# Redesigning a nanobody against a bacterial GST N-terminal domain protein

An arginine near the end of a helix stood out in the site on this target, a bacterial GST N-terminal domain-containing protein. Beside that helix ran a strand, which paired with the third binding loop (CDR3) of the starting nanobody.

Target sequence: MNEPIHHGPLILYIKVGCGYCAKVLQAGQELGLVFDLKTVANPAVAEELIARGGKRQMPYLVDVDAGVEMYESDAIVEYLHQKFGPKE

Starting nanobody: QVQLVESGGGLVQAGGSLRLSCAASGSTSNIDRMGWYRQAPGKQRELVAAISDDGEAHYGDFVKGRFTISRGNAKNTVYLQMNSLSVEDTAVYYCAAHKRITYFISYVYWGQGTQVTVSS

Nothing was measured at the bench, and every structure and outcome here was computed. Residues are numbered sequentially along each chain, without an antibody numbering scheme, and belong to the binder unless marked as the target's. Each mutant was made from the best design so far, called the parent sequence, and compared with it.

Mutant 1. His98Ala shortened a CDR3 side chain that lay against target Arg52 and hydrogen-bonded to its backbone. When it came to predicted binding, this mutant fared far worse, and the parent sequence stayed. The nanobody could no longer be placed reliably, perhaps because a methyl group could not reach the end of the helix.

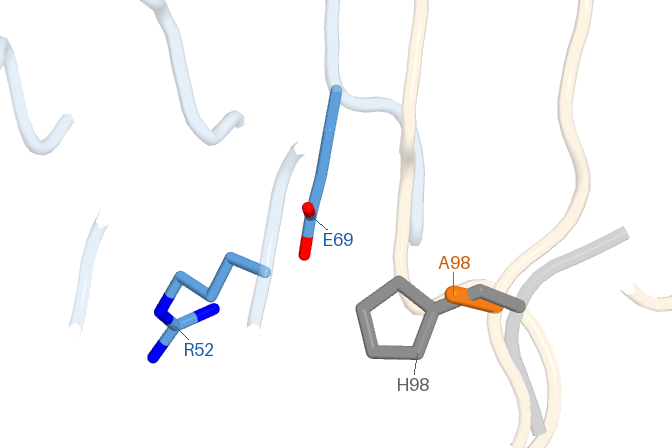
His98Ala laid onto the parent's pose near target Arg52 and Glu69, with the old side chain gray, the new one orange and target residues blue. Only one of the repeated predictions is pictured each time, with dashes for its possible hydrogen bonds; the text goes by what most predictions agree on, which may be fewer bonds.

Mutant 2. His98Gln offered target Arg52 an amide in place of the same ring. The replacement greatly weakened predicted binding and was dropped. No dependable complex emerged. Glutamine can also donate hydrogen bonds, so that ability alone seemed insufficient here.

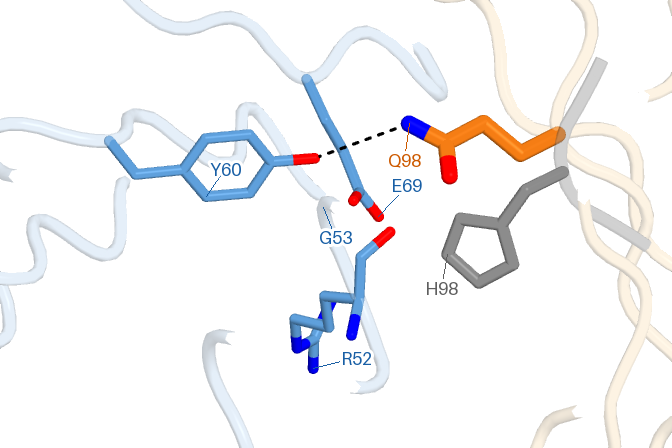
His98Gln with target Arg52, Gly53, Tyr60 and Glu69.

Mutant 3. Tyr103Phe + Ile105Thr + Ser106Ala + Val108Lys reworked CDR3. Tyr103 had no regular partner, Ile105 touched target Met70, and Ser106 paired backbones with target Glu69. Val108 paired with target Gly67 and leaned on that glutamate. This binder was a far weaker predicted hit than the parent sequence and was discarded. Its placement was uncertain. Losing hydrophobic side chains along the strand may have hurt, but no replacement was isolated.

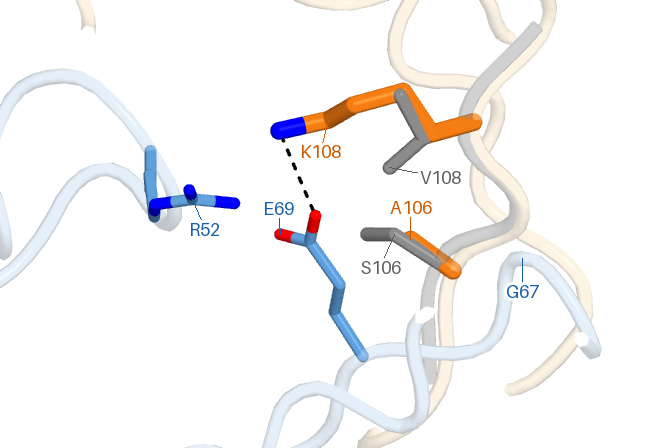
Val108Lys and Ser106Ala with target Arg52, Gly67 and Glu69.

Mutant 4. Arg33Lys + Tyr59Trp + Arg100Asp + Tyr107His spanned all three loops. Arg33, in CDR1, had hydrogen-bonded to the backbone of target Ala51 and Arg52, and Tyr107 had rested on target Val68. Tyr59 and Arg100 only grazed target Glu47 and Gly53, respectively. The mutant was predicted to bind far worse and was not kept. Without a trustworthy complex, the cause remained open.

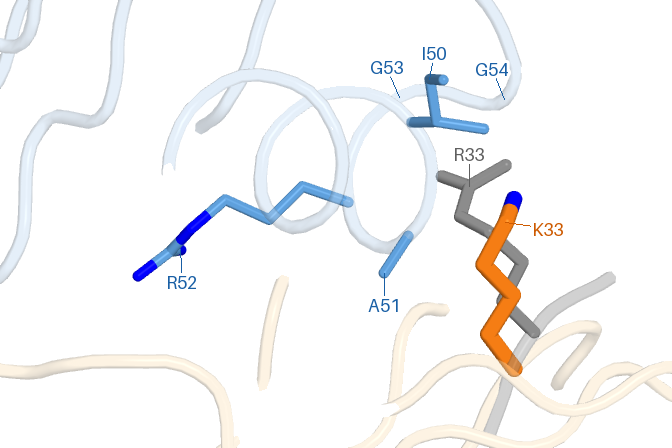
Arg33Lys beside target Ile50 through Gly54.

Mutant 5. Tyr107Arg exchanged the CDR3 ring on target Val68 for a long, flexible hydrogen-bond donor. For this mutant, the modelled interface bound better, and it became the parent sequence. Arg107 hydrogen-bonded to the backbone of target Ala66, suggesting that a polar link suited this spot better than aromatic packing.

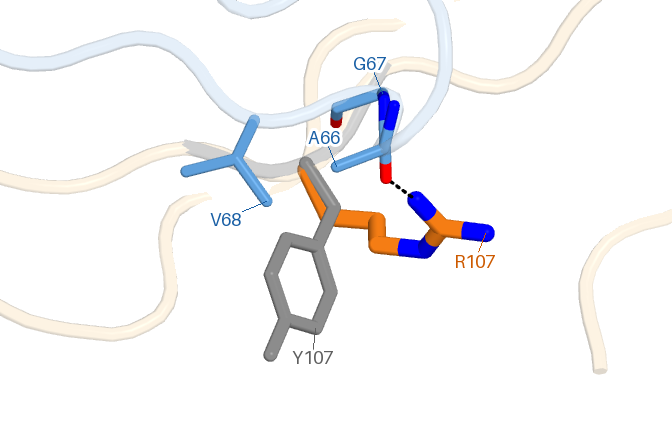
Tyr107Arg with target Ala66, Gly67 and Val68.

Mutant 6. Phe104Tyr added a hydroxyl to a CDR3 residue that paired backbones with target Tyr71 and touched target Glu72. With this replacement made, binding was expected to be comparable, and the parent sequence stood. The contacts persisted, and the hydroxyl apparently added nothing.

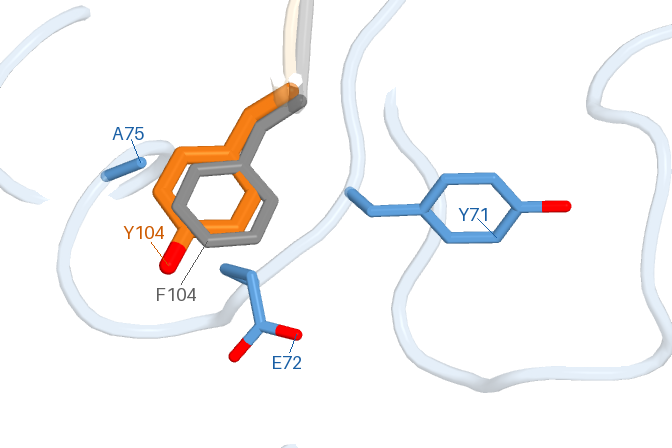
Phe104Tyr with target Tyr71, Glu72 and Ala75.

Mutant 7. Ala50Leu + Ile105His + Val108Ser changed side chains resting on target Ala51, Met70 and Glu69, respectively. As for predicted binding, it got worse, and the set was dropped. Leu50, in CDR2, now also reached target Arg52, Ser108 hydrogen-bonded to target Glu69, and the framework met target Lys38. However, His58 lost its hydrogen bond to target Glu47, and Leu47 left target Ala51. The larger leucine may have disturbed the fit against the helix.

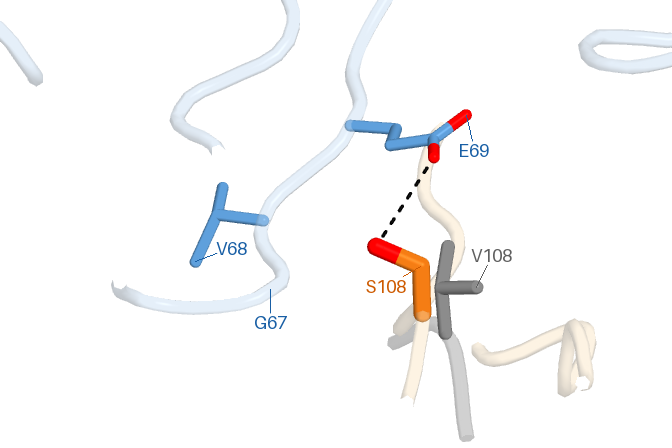
Val108Ser with target Gly67, Val68 and Glu69.

Mutant 8. Asp53Asn + His98Lys + Ile105Val altered a CDR2 residue with no lasting contact, the histidine on target Arg52 and the isoleucine on target Met70. Together they strengthened predicted binding and were carried forward. Lys98 lay along target Arg52 and Gly53 without the histidine's hydrogen bond, Val105 retained target Met70, and Asn53 stayed unengaged. Lysine's long methylene chain may have supplied packing that alanine and glutamine could not, although it was never tested alone.

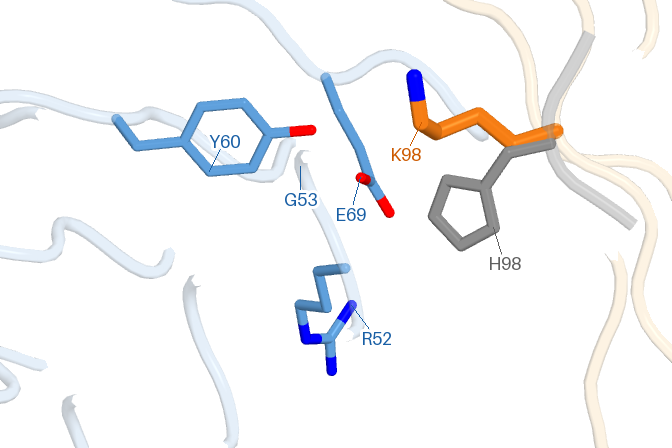
His98Lys with target Arg52, Gly53, Tyr60 and Glu69.

Mutant 9. Val105Leu + Arg107Thr changed the residues touching target Met70 and bonding to target Ala66. This binder was a weaker predicted hit, so the parent sequence remained. Leu105 additionally reached target Val68, whereas Thr107 merely brushed target Gly67. Threonine was probably too short to preserve the hydrogen bond.

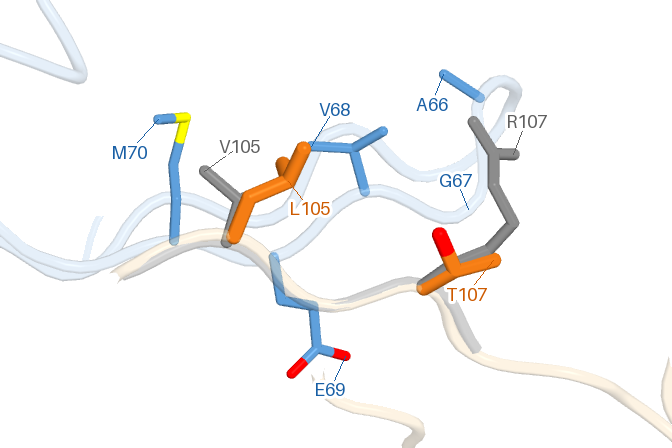
Val105Leu and Arg107Thr beside target Ala66 through Met70.

Mutant 10. Ile31Val + Arg100Leu involved CDR1 and CDR3 residues that made no consistent contact with the target. The mutant was predicted to bind better and became the parent sequence. Neither new residue engaged the target steadily, so the contacts did not explain the gain.

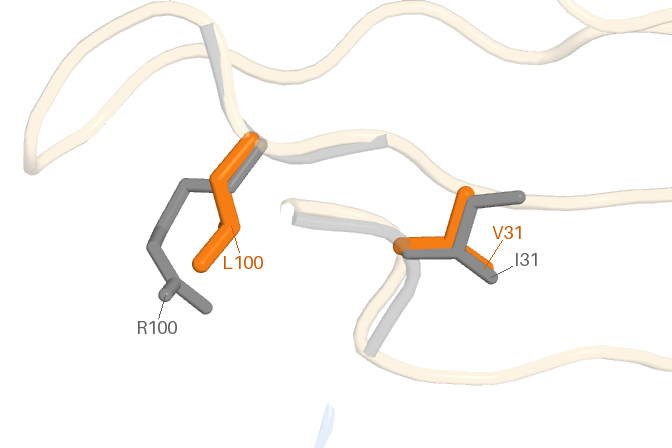
Ile31Val and Arg100Leu, with no target residue near enough to draw.

Mutant 11. His58Glu + Lys98Tyr + Ser106Asn affected both parts of the site. His58, in CDR2, had hydrogen-bonded to target Glu47 and covered target Ile50 and Ala51. Lys98 had touched target Arg52 and Gly53, and Ser106 had paired with target Glu69. For this mutant, the computed interface bound far worse, and it was rejected. No reliable arrangement was found. Repulsion between Glu58 and target Glu47 was one plausible contributor.

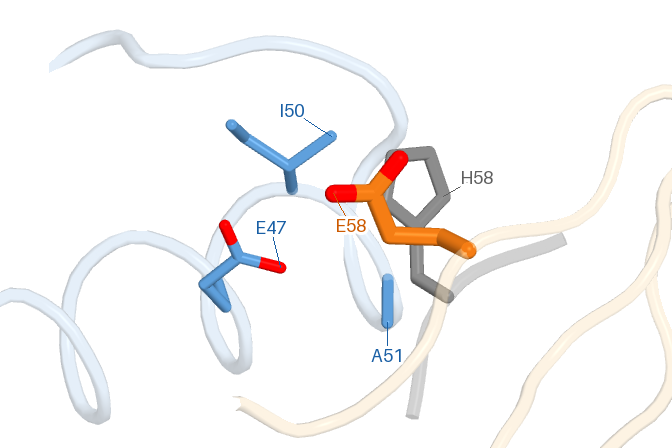
His58Glu with target Glu47, Ile50 and Ala51.

Mutant 12. Asn30Gly + Tyr103Ser + Phe104Tyr + Arg107Gln changed two unengaged residues, the ring on target Glu72 and Ala75, and the donor to target Ala66. With these replacements made, binding was expected to be better, and all were kept. Gln107 hydrogen-bonded to the backbone of target Ala66 and Gly67, while Tyr104 stayed paired with target Tyr71 but left target Ala75. An amide can both donate and accept, which may have suited the exposed backbone. Phe104Tyr had earlier been neutral alone, but the other replacements could not be separated.

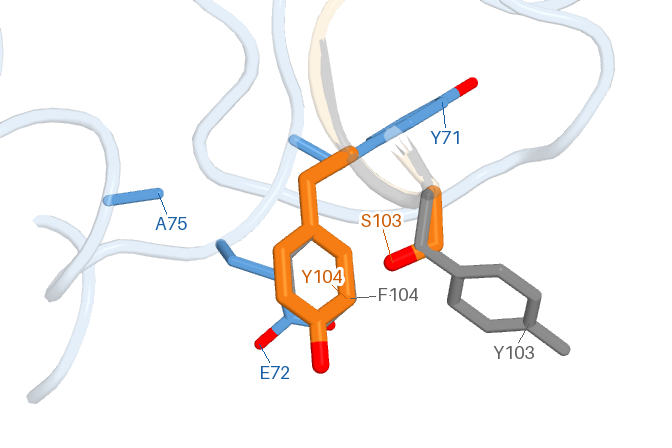
Phe104Tyr and Tyr103Ser with target Tyr71, Glu72 and Ala75.

Mutant 13. Val105Leu + Ser106Arg + Val108Ile enlarged residues lying along target Met70, Glu69 and Gly67. When it came to predicted binding, the result was far worse, and the parent sequence stayed. Backbone pairing survived, and Arg106 hydrogen-bonded to target Gly53. Lys98 traded its packing for a salt bridge with target Glu69 and a bond to the backbone of target Arg52, close to that arginine's charge. Crowded positive charges may have outweighed the new bonds.

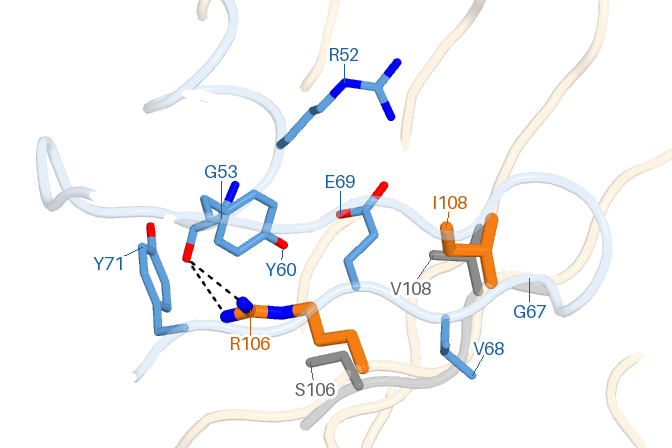
Ser106Arg and Val108Ile with target residues including Arg52, Gly53, Gly67 and Glu69.

Mutant 14. Arg33Phe + Ala50Met + Gln107Leu replaced the donor to the backbone of target Ile50 and Ala51, the alanine on target Ala51, and the amide bonded to target Ala66 and Gly67. The mutant was predicted to bind far worse and was set aside. It had no convincing placement, plausibly because phenylalanine and leucine side chains cannot form those hydrogen bonds. Methionine may also have crowded the helix.

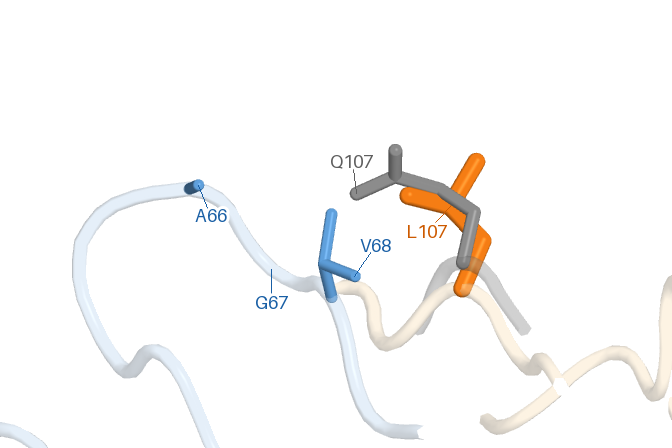
Gln107Leu with target Ala66, Gly67 and Val68.

Mutant 15. Lys98His + Tyr104Phe + Val105Ile + Gln107Tyr restored starting residues at positions contacting target Arg52, Glu72, Met70 and Ala66, respectively. For this mutant, the modelled interface bound worse, and it was not adopted. The original contacts returned, with Tyr107 back on target Val68. Losing the glutamine's hydrogen bonds was a likely cost, consistent with mutant 5.

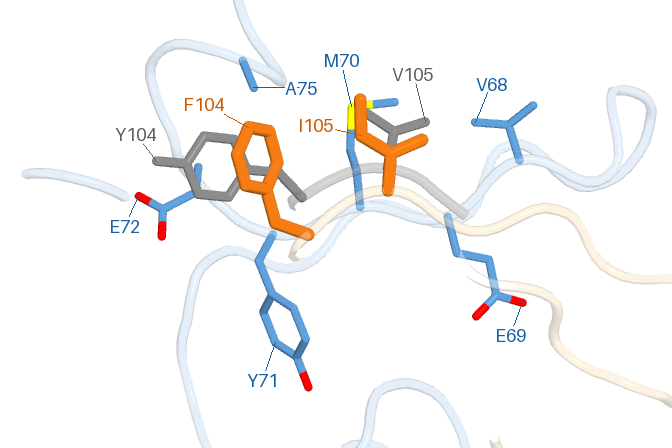
Tyr104Phe and Val105Ile with target residues including Met70, Tyr71, Glu72 and Ala75.

Mutant 16. Arg33Lys + Ser106Gly changed the arginine bonded to target Ile50 and Ala51 and the serine paired with target Glu69. The pair weakened predicted binding and was dropped. Lys33 touched target Ala51 and Arg52 without hydrogen bonding, while Gly106 remained paired. Positive charge alone seemed a poor substitute for arginine's forked donor group, though glycine's flexibility could also have mattered.

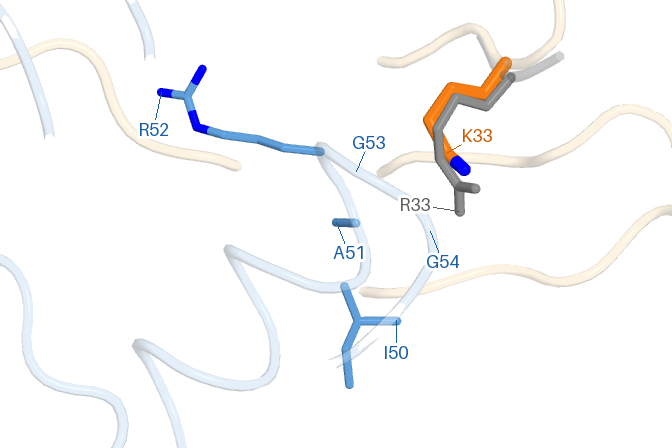
Arg33Lys with target Ile50, Ala51, Arg52, Gly53 and Gly54.

Mutant 17. Tyr59Phe + Val105Trp + Ser106Val altered residues that skimmed target Glu47, touched target Met70 and paired with target Glu69. This binder was a far weaker predicted hit and was discarded. Trp105 spread across target Val68, Met70 and Tyr79, but Arg33, Leu47 and His58 lost helix contacts, and Lys98 approached the charge of target Arg52. Bulk along the strand may have levered the nanobody away from the helix.

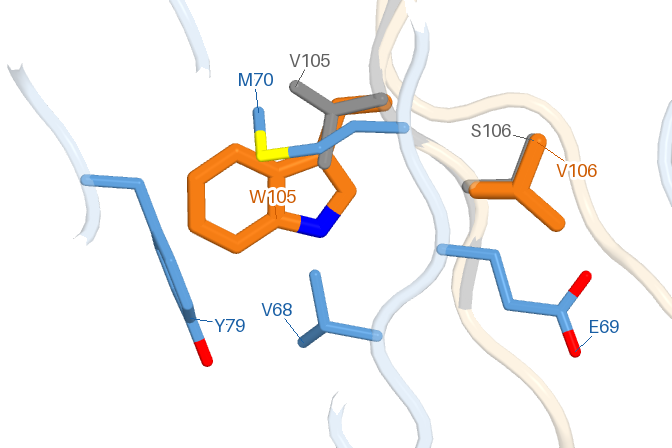
Val105Trp and Ser106Val with target Val68, Glu69, Met70 and Tyr79.

Mutant 18. His58Val removed the ring that bonded to target Glu47 and covered target Ile50 and Ala51. With this replacement made, binding was expected to be far poorer, and the parent sequence stood. Val58 scarcely reached those residues, and framework Leu47 and Asp61 lost target Glu48 and Ala44. Histidine's reach and polarity probably helped seat this whole face.

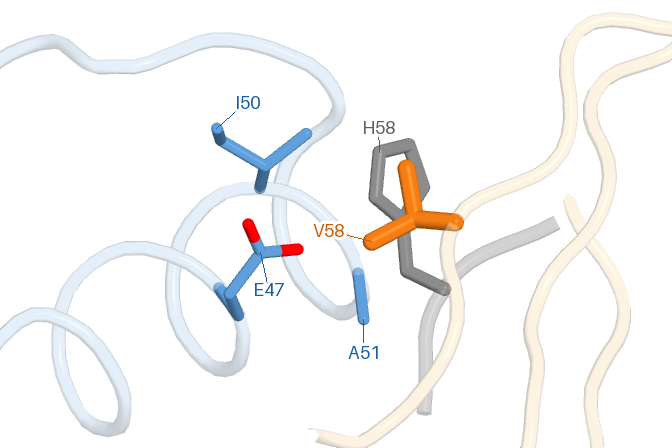
His58Val with target Glu47, Ile50 and Ala51.

The best design was mutant 12, which had a confidently modelled interface and far better predicted binding than the start. It carried Asn30Gly + Ile31Val + Asp53Asn + His98Lys + Arg100Leu + Tyr103Ser + Phe104Tyr + Ile105Val + Tyr107Gln.

Final sequence: QVQLVESGGGLVQAGGSLRLSCAASGSTSGVDRMGWYRQAPGKQRELVAAISNDGEAHYGDFVKGRFTISRGNAKNTVYLQMNSLSVEDTAVYYCAAKKLITSYVSQVYWGQGTQVTVSS

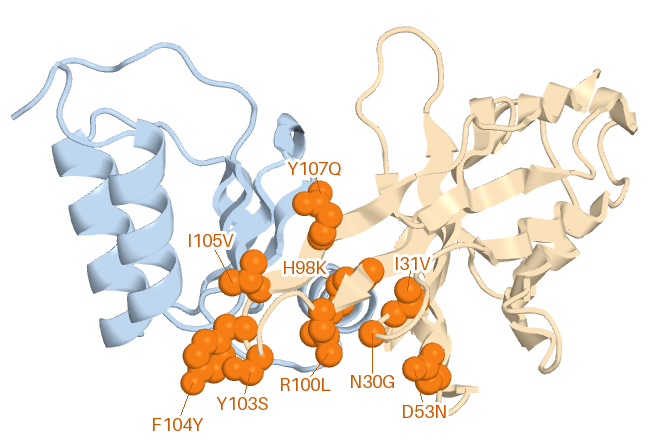
The final complex, with the target pale blue, the binder pale orange and side chains that differ from the start as orange spheres.

The predictions favored a binder that held helix and strand together. Against the helix, they preferred His58 beside target Glu47, Arg33 donating to the target backbone, a small Ala50, and lysine or histidine at 98 against target Arg52. Along the strand, binder positions 104, 106 and 108 supplied backbone pairing. The favored side chains there were phenylalanine or tyrosine at 104, a compact hydrophobe such as valine at 105 and 108, serine at 106, and glutamine or arginine at 107 to reach the backbone of target Ala66.

The clearest things to avoid were valine at 58 and alanine or glutamine at 98, each tested alone. Combined replacements argued less directly against losing Arg33, placing an acid at 58, or adding bulk at 50, 105 and 106. Extra contacts along the strand did not improve predicted binding when they came at the expense of the fit against the helix.